Nanobody mutations against holo-[acyl-carrier-protein] synthase

Target, holo-[acyl-carrier-protein] synthase from Actinomycetota: MVIGVGVDVVDVERFRASLTRTPTMRDRIFTPAELDHVATKFDPVLSLAARFAAREAVMKAMGLGLGAFGFHDASVRIDDAGAPHLIISGQAATLAVERGIDTWHLSLAHDAGVATAMVVASGQP

Starting nanobody binder, numbered sequentially along the chain: EVQLQESGGGLVQAGGSLRLSCAASGSFFSIIIGGWYRQAPGKQREVVAVILSDGAAAYVDSVKGRFTISRDNAKNTVYLQMNSLKPEDTAVYYCNVKAKGPGLSDEWGKGTLVTVSS

A model of the two together, with the target as the first chain:
């Protein structure tokens, strides 16, 4: 049963400028595993912007705003087939359980300078 | 700058259909994400359906199979086809559009009332 849907967009060049201006954001927002994964990409900022959008989309799927859980509580891993998956932990996991959420679906994309995330939160009543 | 005009709401009997439209105008190149949300009296606004630029869509279970979100990029319009309407679908329906122009915009419509009578 779909309990919530969240979507978000991030302007890639604005996000790049923010990371350049405040380099500590990289470690504050993204997990070491995420940073290691994107380091192999031609332009890591495209992937990082999508992963930031994913965090915002998770918050929206639960009806929450920024600050409801830590940035590392909602991270992205890529499976062997190249598909993105959410790793929900810490306070985010607690909030998900409270809402009956047991399954997450994630779509990531970037096109025309925009990174997009769509998150579907599902559970059983 | 993006402005949204919703239309298509009204009063309909249970089992009936309505089609909501959300026309975007202003300074933008493309709609990135379209969405429909609703707020029933005394409740929080909830997501109904969202659609991405490639047509991929997601729905909450309460409307899945009855409602269809779609978009017409040539008209910069997002639609919600609502079939098999139930009294519990009664709400003010809001369009949300995330659009790319000189920057990103995230705009909400004023809402259109849908009333489903038994």
């Amino acid at each position: 049963m779909v309990i919530g849907v969240g979507v978000d967009v991030v302007d890639v060049e604005r996000f790049r400028a923010s990371l350049t201006r405040t380099p500590t954001m990289r470690d504050r927002i993204f997990t070491p595993a995420e940073l290691d994964h994107v380091a192999t990409k031609f332009d890591p900022v495209l992937s990082l912007a999508a992963r930031f959008a994913a965090r915002e989309a998770v918050m929206k799927a639960m009806g929450l705003g920024l600050g409801a859980f830590g940035f590392h509580d909602a991270s992205v891993r890529i499976d062997d087939a190249g598909a993105p998956h959410l790793i929900i932990s810490g306070q985010a996991a607690t909030l998900a359980v409270e809402r009956g959420i047991d399954t997450w679906h994630l779509s990531l994309a970037h096109d025309a300078g925009v990174a997009t995330a769509m998150v579907v939160a599902s559970g059983q009543p | 700058e993006v402005q949204l005009q919703e239309s298509g709401g009204g009063l309909v009997q249970a089992g009936g259909s309505l089609r909501l439209s959300c026309a975007a105008s202003g300074s933008f190149f493309s709609i990135i994400i379209g969405g429909w949300y609703r707020q029933a009296p005394g409740k929080q606004r909830e997501v109904v359906a969202v659609i991405l630029s490639d047509g991929a869509a997601a729905y909450v279970d309460s409307v899945k199979g009855r409602f269809t979100i779609s978009r017409d990029n040539a008209k910069n319009t997002v639609y919600l086809q609502m079939n098999s309407l139930k009294p519990e679908d009664t709400a003010v329906y809001y369009c949300n559009v995330k659009a790319k122009g000189p920057g990103l915009s995230d705009e909400w419509g004023k809402g259109t009332l849908v009333t489903v009578s038994s």

All structures and binding effects described here are computed predictions, not measurements.

Trial 1. The binder's V50, in CDR2, packs against the target's V5, V7 and M118. What does V50->I do? Prediction: It impairs binding, and the starting sequence remains the working design. I50 keeps the target's V7 and M118 but loses V5, while the binder's K98 loses contact with V7. This hydrophobic patch may have little room for an extra carbon.

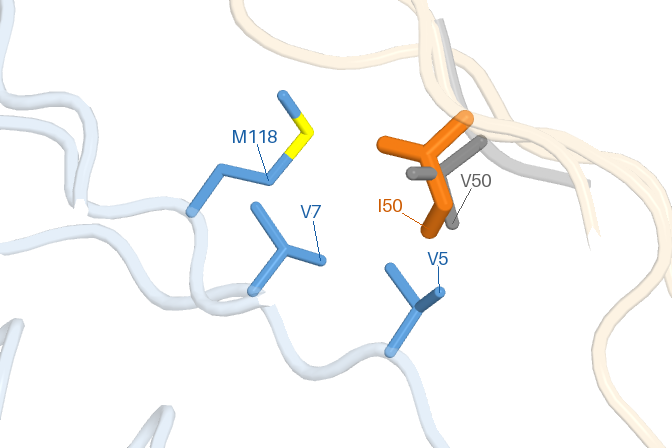
V50->I beside the target's V5, V7 and M118, with the old side chain gray, the new one orange and target residues blue. Throughout, dashed lines are the polar contacts of just the one model drawn; the discussion ignores those that don't recur across predictions.

Trial 2. In CDR3, the binder's L104 rests on the target's V9, V10, D11 and V114. How does L104->D fare? Prediction: The loss is large, and L104 stays. The model finds no reliable way to place the binder. Aspartate probably suits neither the nonpolar valines nor the negative charge of the target's D11.

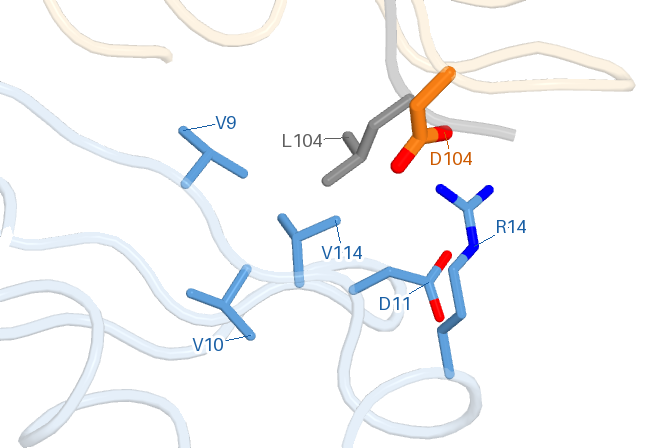
L104->D with the target's V9, V10, D11, R14 and V114.

Trial 3. The binder's I33 (CDR1) contacts the target's V7, V9 and T116, and its Y59 (CDR2) grazes V2 and V5. Its K98 (CDR3) lies on V7 and V9, near the target's like-charged K60, and its L104 covers V9, V10, D11 and V114. What follows from I33->T, Y59->F, K98->R and L104->F together? Prediction: The variant is a poorer binder and is dropped. It docks differently: T33 hydrogen-bonds to the backbone of the target's G67 and A68, R98 meets G67 and F69, F104 meets G67, and F59 brushes T94. These contacts apparently do not make up for those on the strands, though no single mutation can be blamed.

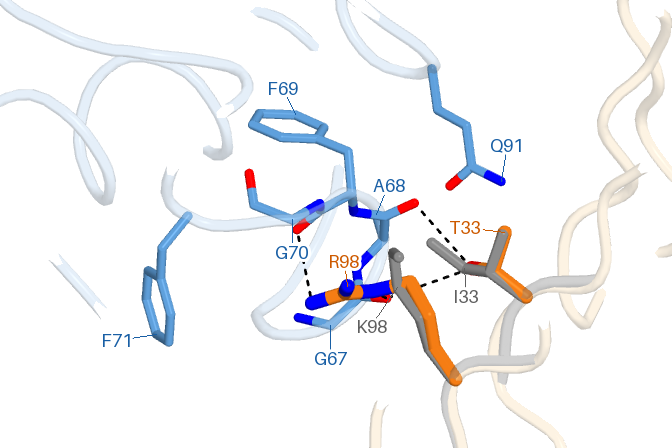
K98->R and I33->T, with the old binder overlaid on the new pose, near the target's G67, A68 and F69.

Trial 4. The binder's I33 touches the target's V7, V9 and T116. What is the effect of I33->V alone? Prediction: Binding improves, and V33 enters the working design. It touches only the target's V7, while the binder's V50 loses the target's V5 and its K98 loses V7. The contacts, which only shrink, do not explain the predicted gain.

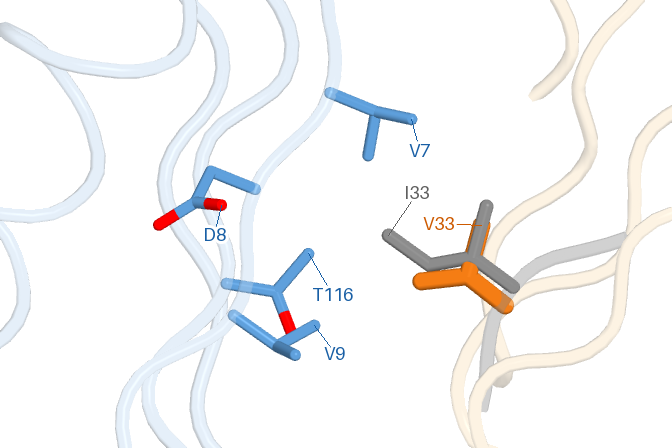
I33->V with the target's V7, D8, V9 and T116.

Trial 5. In the working design, the binder's L52 (CDR2) sits against the target's T116 and M118. How does L52->I compare? Prediction: It scores above the working design and is carried forward. I52 keeps both partners, and the binder's neighboring S53 now reaches the target's D111. Branching closer to the backbone may settle the loop against the strands while preserving the hydrophobic contact.

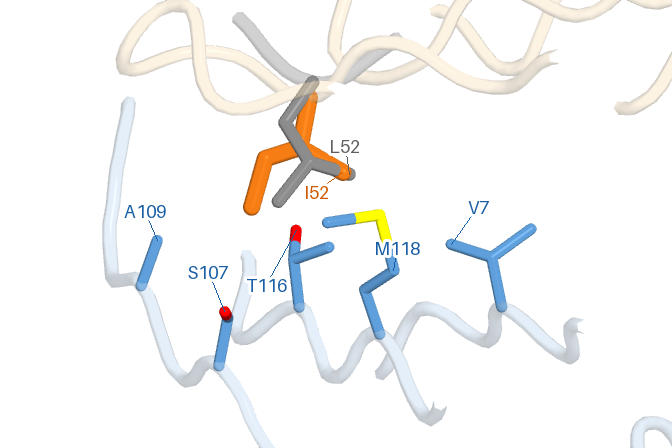
L52->I among the target's V7, S107, A109, T116 and M118.

Trial 6. The binder's K100, in CDR3, forms a salt bridge with the target's D11 and leans on V114. What happens with K100->Y? Prediction: The variant is much less likely to bind, so K100 is retained. Y100 packs against the target's A112 and V114, but the salt bridge is gone. Added nonpolar contact seems a poor substitute for that charge pair.

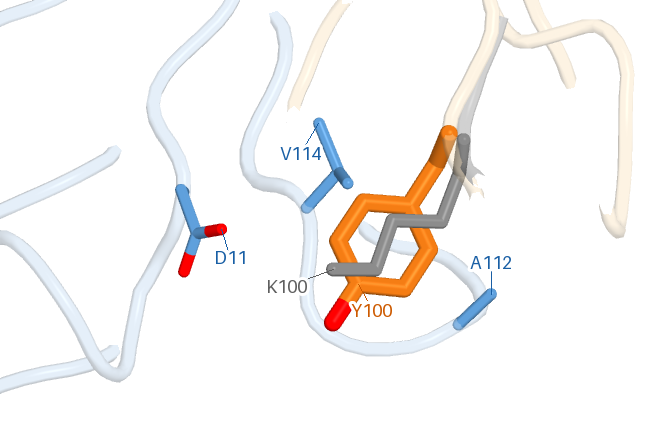
K100->Y with the target's D11, A112 and V114.

Trial 7. The binder's I52 contacts the target's T116 and M118. What does I52->P bring? Prediction: It brings a large loss and is set aside. No dependable binding arrangement emerges. Proline restricts the backbone and has less reach than leucine or isoleucine, so it may both distort CDR2 and leave the target's M118 poorly covered.

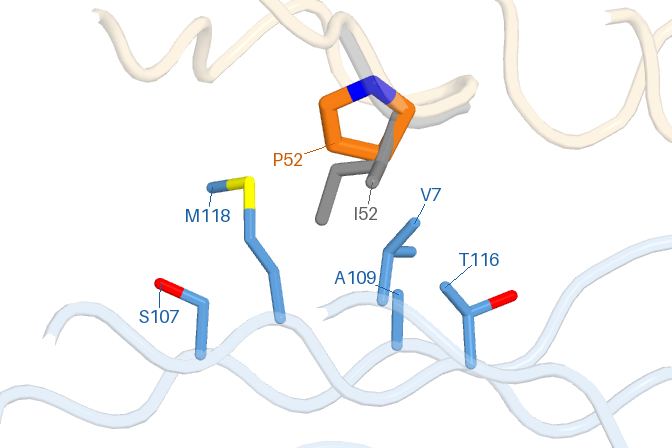
I52->P overlaid on the earlier design's pose, near the target's S107, T116 and M118.

Trial 8. The binder's L104 lies across the target's V9, V10, D11 and V114. How does the model respond to L104->R? Prediction: Binding is strongly impaired, and the working design keeps leucine. R104 makes no consistent contact with the target, although its charge could in principle pair with D11. Since both charges give large predicted losses here, the position probably needs nonpolar packing against the valines.

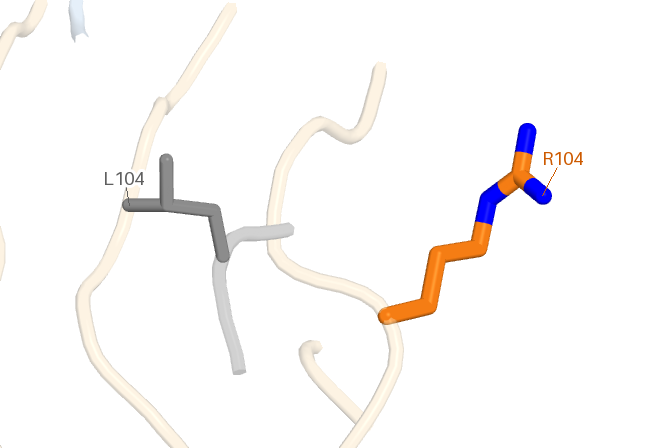
L104->R, with the old binder overlaid on the new pose and no target residue near enough to draw.

Trial 9. The binder's S30, in CDR1, only skims the target's A112. What comes of S30->R? Prediction: The result is a gain, and R30 joins the working design. It packs against the target's D111 and forms a salt bridge with it, while the binder's K98 regains the target's V7. The long, positive side chain likely helps by reaching an acid that serine could not.

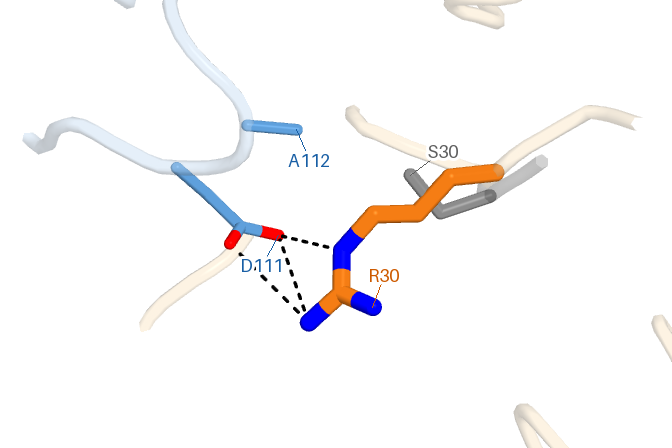
S30->R with the target's D111 and A112.

Trial 10. The binder's F28, also in CDR1, has no regular partner on the target. What does F28->D do? Prediction: Binding is about unchanged, and F28 is kept. D28 finds no regular partner either. The position appears to lie outside the interface, which would explain why such different side chains fare alike.

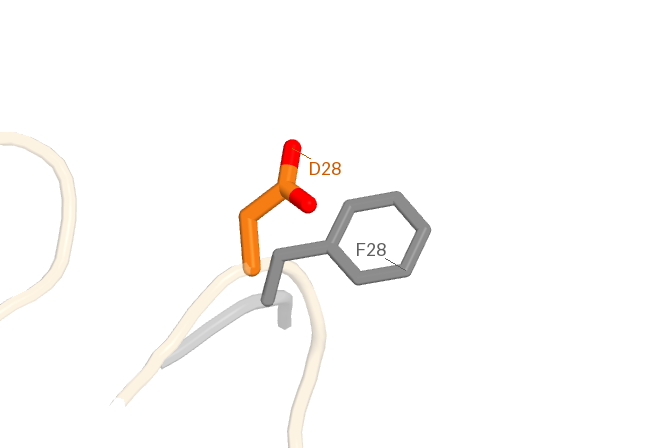
F28->D, with no target residue near enough to draw.

Trial 11. The binder's R30 makes a salt bridge to the target's D111, and its K100 makes one to D11 while touching V114. In CDR2, its V50 contacts the target's V7 and M118, and its A58 contacts M118. How do R30->S, V50->L, A58->G and K100->E fare together? Prediction: The variant scores far below the working design and is discarded. Its placement on the target is uncertain. Both salt-bridging side chains are removed, E100 could repel the target's D11, and the packing over M118 may be disturbed, but these effects cannot be separated.

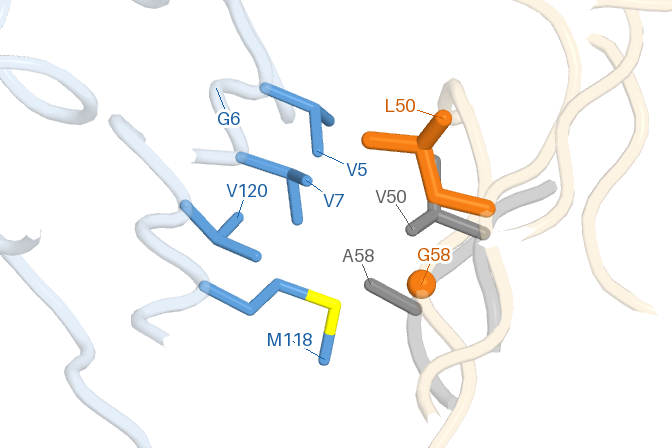
V50->L and A58->G with the target's V5, V7, M118 and V120.

Trial 12. In CDR1, the binder's F29 has no lasting target contact, and its I32 touches the target's V114. In CDR2, its D54 touches the target's A109 and its A58 touches M118. What is the combined effect of F29->V, I32->L, D54->N and A58->T? Prediction: The variant is a better binder, and all four mutations are carried forward. V29 still has no partner, but L32 spans the target's V9, D111 and V114. N54 keeps A109 and hydrogen-bonds to the backbone of the target's L108, while T58 covers V5, M118 and V120. The binder's K100 also gains the target's A112, and its V50 loses V7. Broader packing and the new hydrogen bond plausibly help, though no mutation can be credited alone.

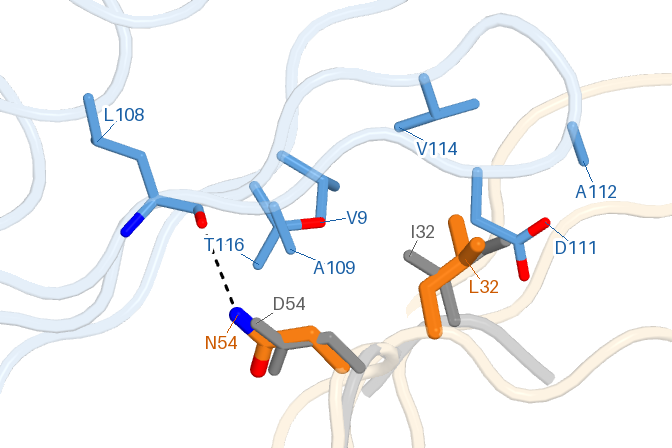
I32->L and D54->N with the target's V9, L108, A109, D111 and V114.

Trial 13. The binder's A56, in CDR2, lightly touches the target's S107 and M118. What follows from A56->G? Prediction: Binding is greatly impaired, so A56 stays. G56 retains only a faint contact with the target's M118. So small a contact change hardly explains the result; glycine's flexibility may loosen the loop.

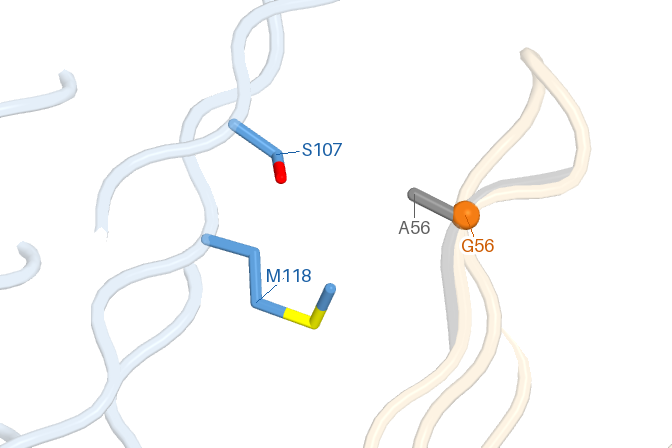
A56->G with the target's S107 and M118.

Trial 14. The binder's V50 now packs against the target's V5 and M118. How does V50->T compare? Prediction: It is a far poorer binder, and valine is retained. The model cannot settle on a bound position. Threonine has nearly valine's shape but replaces a methyl with a hydroxyl, which is probably costly to bury here. Together with V50->I, this suggests that both size and polarity matter.

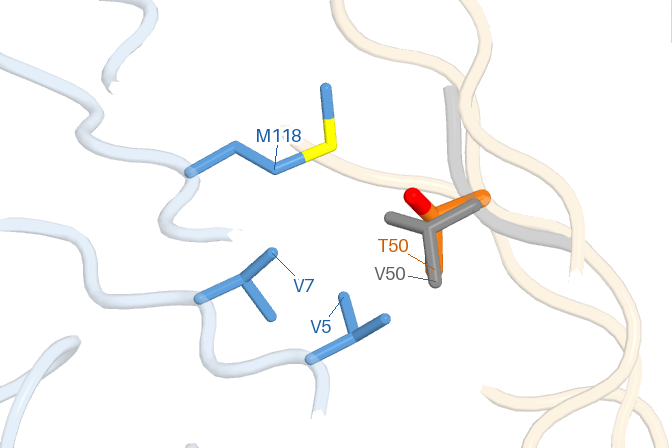
V50->T overlaid on the earlier design's pose, with the target's V5, V7 and M118.

Trial 15. The binder's K100 pairs with the target's D11 and touches A112 and V114. What does K100->F do? Prediction: The loss is large, and the working design is unchanged. No trustworthy complex is found. Like tyrosine, phenylalanine cannot form the salt bridge, which again points to a need for positive charge.

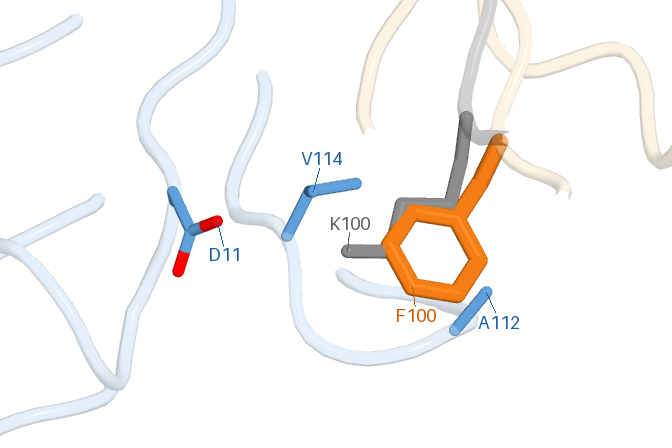
K100->F with the target's D11, A112 and V114.

The best design overall comes from trial 12 and carries F29->V, S30->R, I32->L, I33->V, L52->I, D54->N and A58->T. It is predicted to bind far better than the starting nanobody, with a confidently modelled interface.

Its sequence: EVQLQESGGGLVQAGGSLRLSCAASGSFVRILVGGWYRQAPGKQREVVAVIISNGAATYVDSVKGRFTISRDNAKNTVYLQMNSLKPEDTAVYYCNVKAKGPGLSDEWGKGTLVTVSS

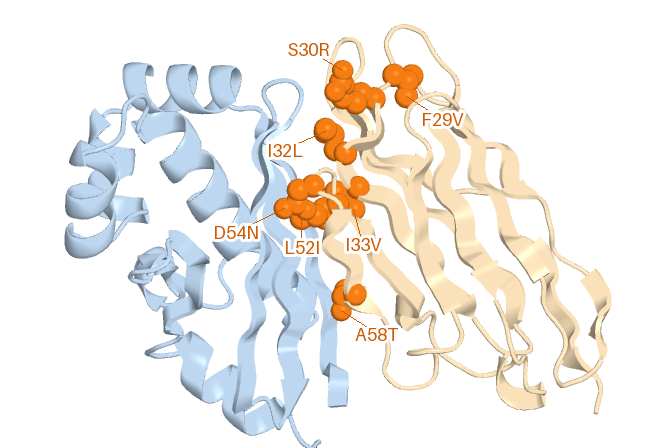
The final complex, with the target pale blue, the binder pale orange and side chains that differ from the start as orange spheres.

Against this target, the predictions favor close-fitting nonpolar side chains over the strands bearing V5, V7, V9, V114, T116 and M118. The binder supplies valine at 33 and 50, isoleucine at 52 and leucine at 104, with its framework V47 and the chain of K98 adding cover. They also favor positive charges opposite the target's acids: the binder's R30 for D111 and K100 for D11.

The binder's L32, N54 and T58 extend the interface, though their predicted benefit is seen only as a group with V29. Its N54 and framework D61 hydrogen-bond to the target's backbone at L108 and V2, respectively.

On the binder, the predictions argue against either charge at 104, aromatic replacements for K100, a larger or more polar residue at 50, proline at 52 and glycine at 56.